Side-chain changes in a minibinder against a ParB/Sulfiredoxin domain-containing protein

A loop tryptophan, ringed by binder side chains, was the most distinctive residue of the site on the target, a ParB/Sulfiredoxin domain-containing protein from the Patescibacteria group. The binder was a 64-residue design with three helices. All structures and binding changes came from computational assessment of predicted interfaces, and none was measured.

Target sequence: MLLNNKFITASKQIYVHPEHTEHAFDLPFWRDNEKLWALKVPVEEINISELLWIFDIPFWEDVDGNIVITPNEVINNPDQFIEHYNKIQATDTSYPIDIMKNKKGKWLTLDGLHRLVKLFLNKKTKIRVRKIPPELIHLTARDE

Starting binder, the first working design: SKRNKKIKEQALNNLGLTDEKQIEIAEKTVEKVLKKYGKDKDHPFELLVFAIDKAKEVLEEAAQ

The first variant combined I7R, F45L and F50Q. Binder I7 had touched target I67, F45 had sat among target V16, I57, P58, F59 and I67, and F50 had met target F25, F29 and W30. On this prediction, the changes would make binding much weaker. No reliable pose emerged, possibly because both hydrophobic patches lost an aromatic partner.

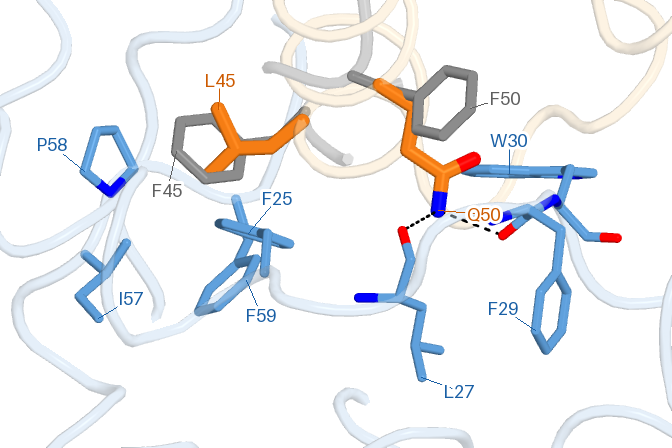
Binder F45L and F50Q near target F29, W30 and F59, with old side chains gray, new ones orange and target residues blue. Only one of the repeated predictions is pictured each time, with dashes for its possible hydrogen bonds; the text counts only contacts that most of the models share.

Y37W in helix 2 came with E46Q and F50P in helix 3, all replacing residues that lay against target W30. The predicted interaction suffered severely. The binder could not be placed with confidence, and proline may have both removed aromatic packing and distorted the helix.

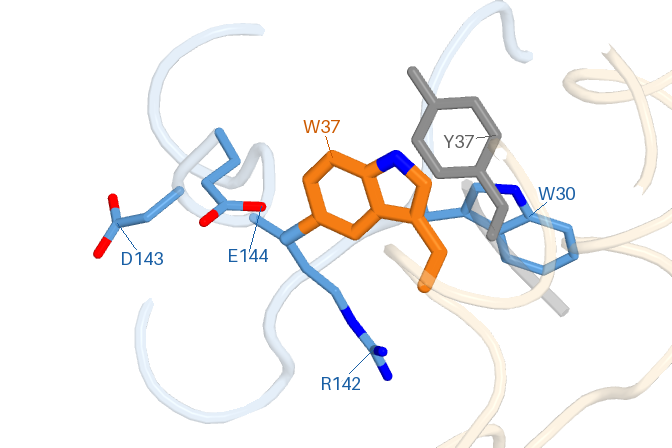
Binder Y37W beside target W30 and R142.

F45W, V49T and I52V altered helix 3, where F45 filled its hydrophobic pocket, V49 touched target T21, A24 and F25, and I52 grazed target V16. These changes were expected to weaken the complex. W45 hydrogen-bonded to the target's P58 backbone but left V16 and I57, while T49 and V52 made little or no contact. The binder shifted, suggesting a poorer fit along this helix.

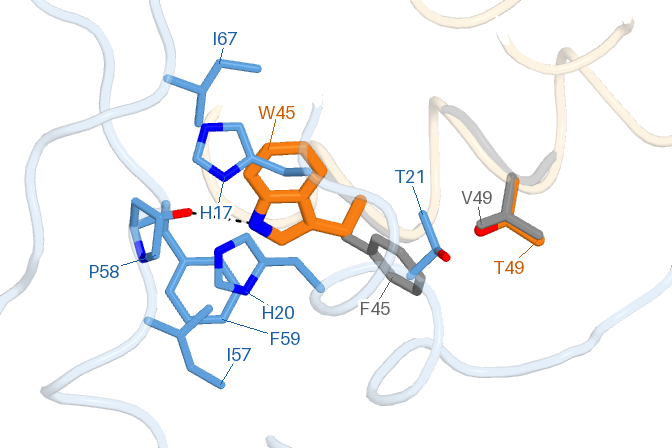
Binder F45W and V49T near target H20, T21 and P58, with the old binder overlaid on the new pose.

The next variant carried R3K, E46Y and L47W. R3 had rested on target E61, and the other two on target W30. Its affinity was estimated to be far below that of the working design. No dependable pose was found, and the added rings may have crowded the target's tryptophan.

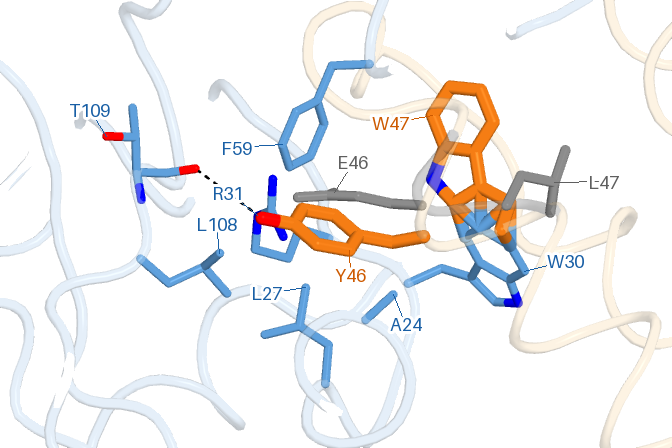
Binder E46Y and L47W beside target W30 and R31.

E9S, D40I and D53K followed. Loop residue D40 had hydrogen-bonded to target W30 and paired with target R142, whereas E9 and D53 only brushed the target. Set against the working design, this variant was about equal in predicted binding, and it was not kept. I40 merely packed against target R142, but K53 bonded to target D26 and the F25 backbone, so gains may have offset losses.

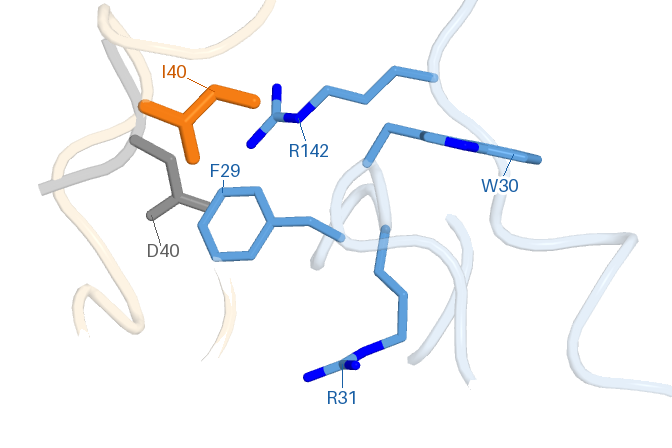
Binder D40I beside target W30 and R142.

R3N, F45I and F50Y changed the binder's contact with target E61 and the phenylalanines facing target F59 and W30. On this prediction, binding would be much weaker. Without a trustworthy pose the cause remained open, although isoleucine may have filled the pocket poorly.

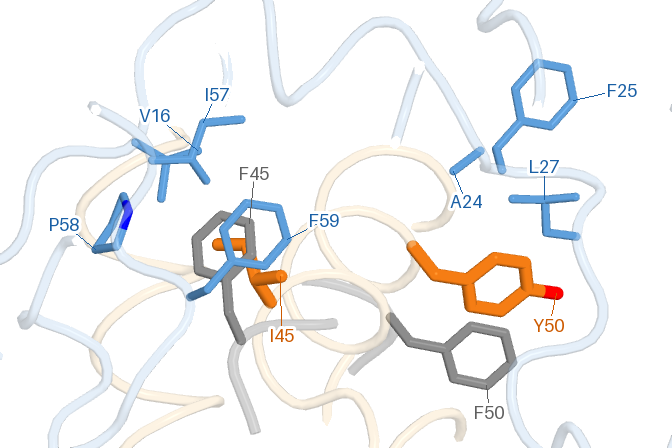
Binder F45I and F50Y near target V16, F25 and F59.

Q10L, H43T and V49M came next. Q10 had hydrogen-bonded to the backbone of target I67, H43 had touched target W30, and V49 had lain against target T21, A24 and F25. The modelled interaction suffered greatly, and the pose was uncertain. One possible reason was that a leucine side chain cannot make glutamine's hydrogen bond.

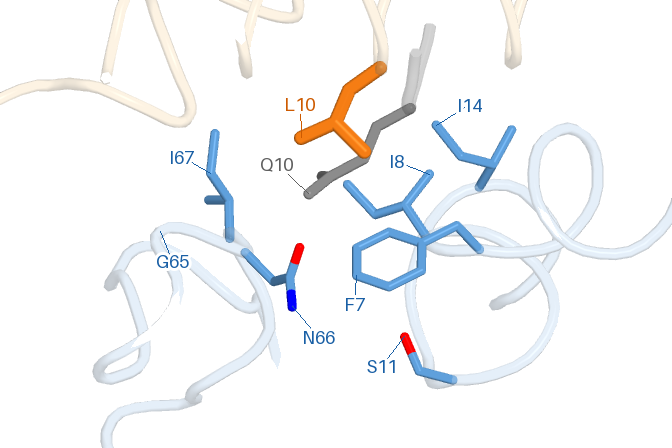
Binder Q10L near target I14, N66 and I67.

Another variant combined K5R, N14T and E46D. K5 had no lasting contact, N14 bonded to the backbone of target I14 and V16, and E46 leaned on target W30. The changes were expected to strengthen the complex, and all three entered the working design. D46 stayed against target W30 and added a salt bridge to target R31, perhaps because the shorter side chain placed its charge better. T14 kept the bond to target V16 and gained packing on target Y15, while R5 remained free. Elsewhere, binder N13 met target Q13 and binder H43 bonded to target D111. No single change could be credited.

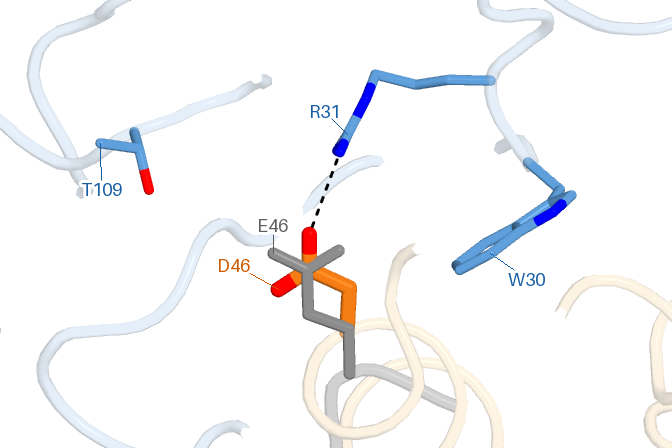
Binder E46D beside target W30 and R31.

E9S, K36R and F50L were made on this new background. E9 had skimmed target I14, K36 had touched target E144, and F50 had covered target P28, F29 and W30. Affinity was estimated to be much lower than that of the working design. S9 made no stable contact and R36 kept its partner, but L50 reached only target W30, suggesting that leucine could not span the loop as the ring had.

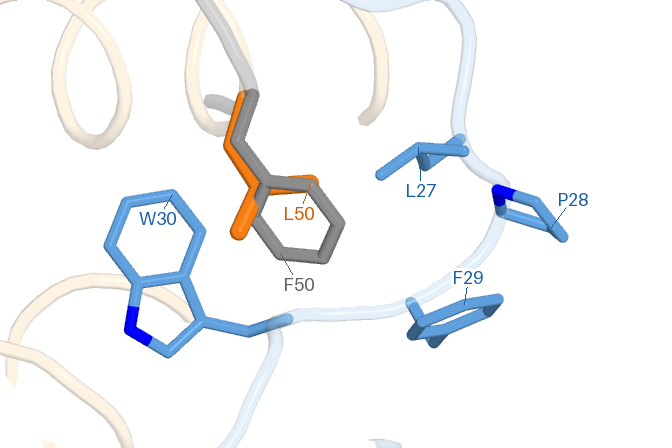
Binder F50L beside target P28, F29 and W30.

Q10L, N13K and D40S replaced residues that hydrogen-bonded to the target, notably at the I67 backbone, the I14 backbone and W30, respectively. Against the working design, computed binding was far inferior. L10 and K13 only grazed target I14 and Y15, and S40 lost steady contact. The missing polar anchors probably contributed.

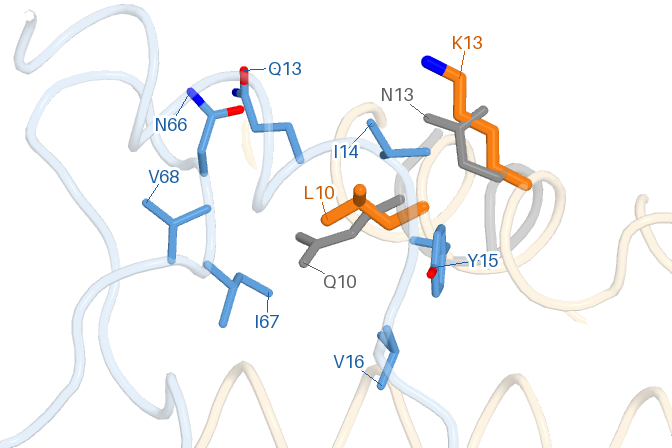
Binder Q10L and N13K near target I14, Y15 and I67.

K36T, D46S and F50M altered the partners of target E144, target W30 and R31, and the target's P28 to W30 stretch, respectively. On this prediction, they would make binding much weaker. T36 scarcely reached target R142, S46 lacked the salt bridge, and M50 only brushed target L27 and W30. Both charge pairing and ring packing appeared to have been lost.

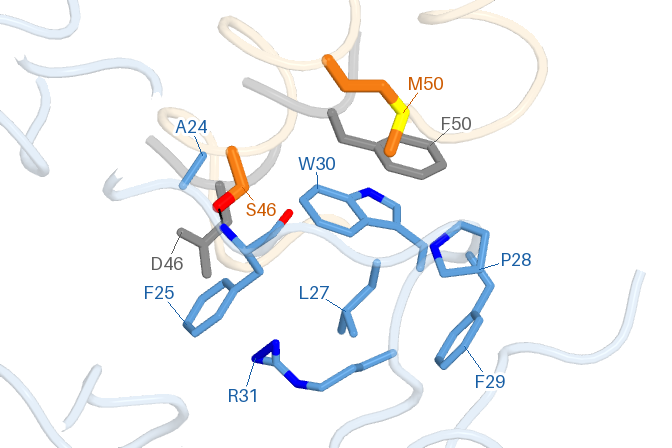
Binder F50M and D46S near target F29, W30 and R31.

K2L, R3Q and F45I replaced the pocket phenylalanine and two helix 1 residues salt-bridged to target D64 and E61. The predicted interaction suffered heavily. No convincing pose remained, so the effects of lost charge and reduced pocket filling could not be separated.

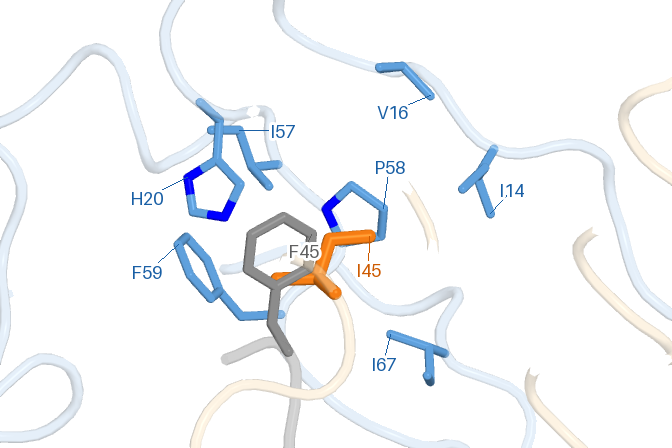
Binder F45I among target V16, I57, F59 and I67.

K6E, I7E and D42P changed residues that had touched target G65, I67 and, lightly, N33. They were expected to weaken the complex greatly. The binder's placement was unresolved, but the new glutamates may have been repelled by target E61 and D64.

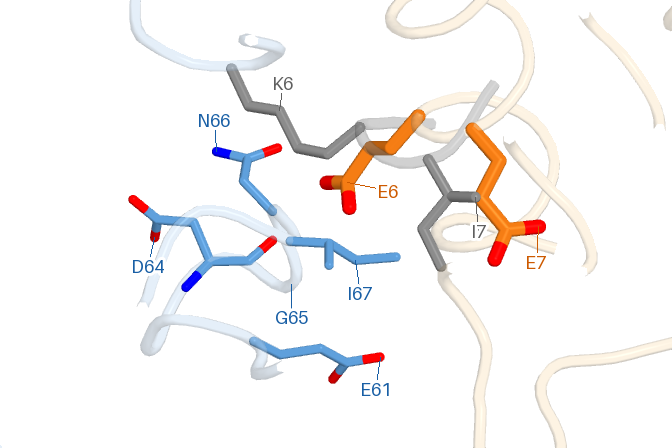
Binder K6E and I7E near target E61, D64 and I67.

I7M, D53N and E57K were tested together. I7 had rested on target I67, D53 had sat near the like-charged target D26, and E57 had no regular partner. Affinity was estimated to be higher than that of the working design, and all three changes were carried forward. M7 kept the contact with target I67, while N53 hydrogen-bonded to target D26 and K57 formed a salt bridge with it. Turning repulsion into attraction was a likely reason, although no change was tested alone.

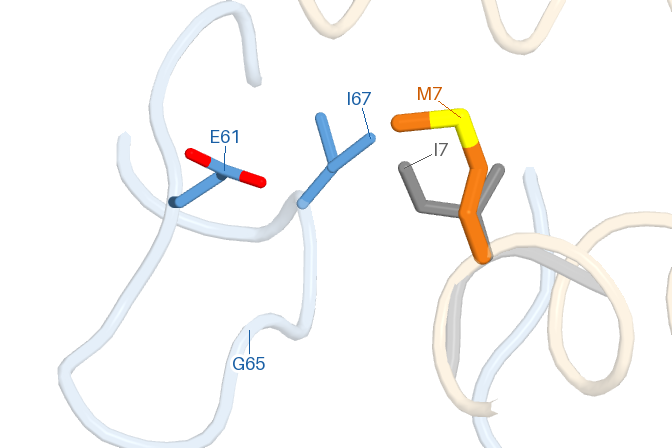
Binder I7M near target E61, G65 and I67.

A11V, H43K and K57E followed. A11 had no steady contact, H43 bonded to target D111 and the L110 backbone, and K57 paired with target D26. Compared with the updated working design, predicted binding was far inferior. K43 engaged target D111 and N33 but lost the backbone bond, and neither V11 nor E57 held the target. Returning an acid to the vicinity of target D26 plausibly added to the loss.

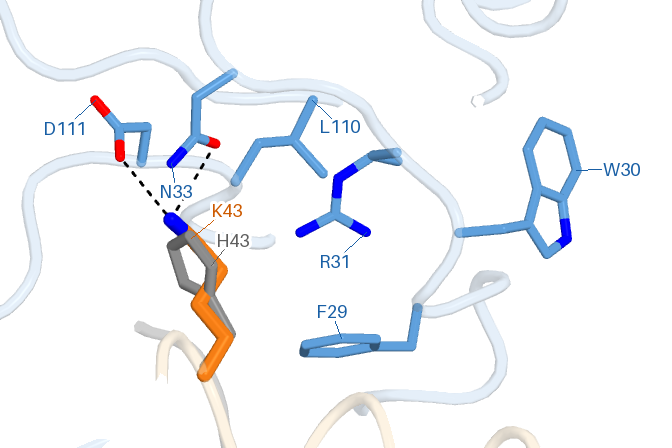
Binder H43K near target N33, L110 and D111.

N13K, F45I and K57N altered the binder's contacts with target Q13 to Y15, the hydrophobic pocket and target D26. On this prediction, binding would be far weaker. I45 retained only target A24, F59 and I67, K13 just reached target F7, and N57 had no partner. The pose moved, and binder M7 and Q10 left target I67, suggesting that the replaced residues had together held the binder in register.

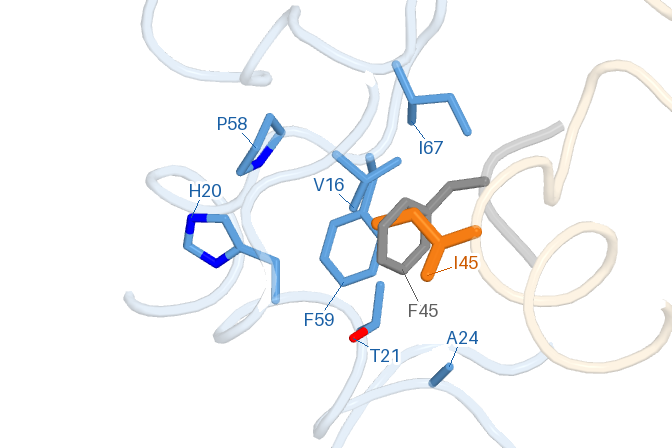
Binder F45I near target A24, F59 and I67.

Q10S, F50N and N53K replaced the partners of the target's I67 backbone, P28 to W30 stretch and D26. The computed interaction suffered badly. S10 touched only target I14, N50 bonded to the target's L27 backbone but left P28 and F29, and K53 turned to target T21. The new hydrogen bonds apparently did not make up for the lost contacts.

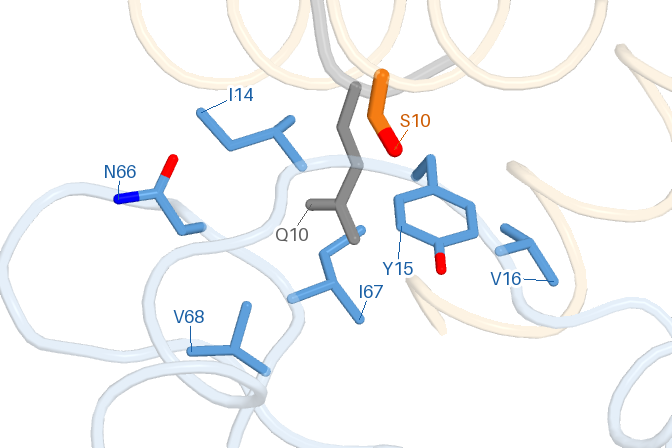
Binder Q10S near target I14, Y15 and I67.

K6V, P44Q and D46K were also combined. K6 had skimmed target D64 to N66, P44 had rested on target E61 and I67, and D46 had paired with target R31. The changes were expected to weaken the complex substantially. V6 packed against target G65 and N66, but Q44 lost target E61, and K46 put a positive charge beside target R31, where it was probably repelled.

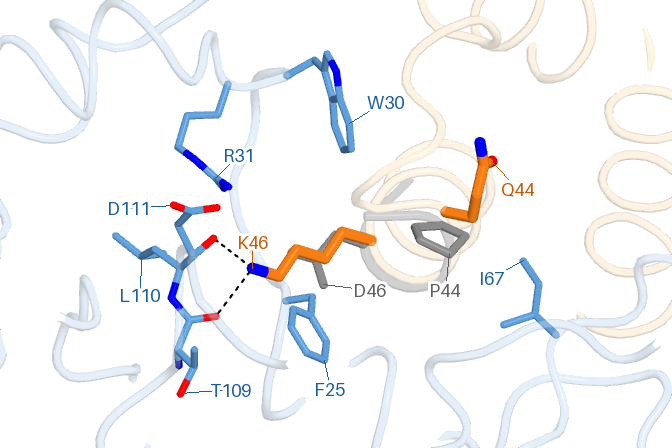
Binder D46K and P44Q near target W30, R31 and I67.

The best design overall carried K5R, I7M, N14T, E46D, D53N and E57K. Its interface was modelled with confidence, and its predicted binding was far better than that of the starting design.

Final binder: SKRNRKMKEQALNTLGLTDEKQIEIAEKTVEKVLKKYGKDKDHPFDLLVFAINKAKKVLEEAAQ

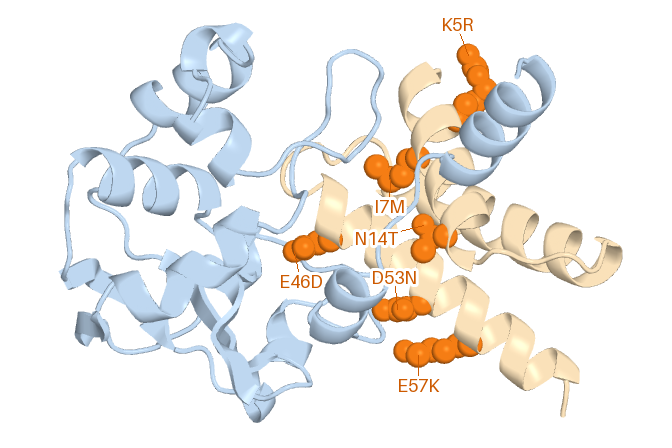
The final complex, with the target pale blue, the binder pale orange and side chains that differ from the start as orange spheres.

For this target, the predictions favored a binder with two phenylalanines on helix 3: F45 in the pocket around target V16, F59 and I67, and F50 across target P28, F29 and W30. Around these, they favored binder Q10, N13 and T14 hydrogen-bonding to the target's backbone, a nonpolar residue at position 7 against target I67, and H43 bonding to target L110 and D111. The preferred charges complemented the target's, with an aspartate at binder position 46 facing target R31, and a neutral amide at 53 and a lysine at 57 facing target D26.

The predictions disfavored variants that replaced either phenylalanine, even with another aromatic residue, gave up the glutamine at binder position 10, or brought like charges near target D26, R31, E61 or D64. Because every variant carried three changes, these preferences remained inferences from combinations.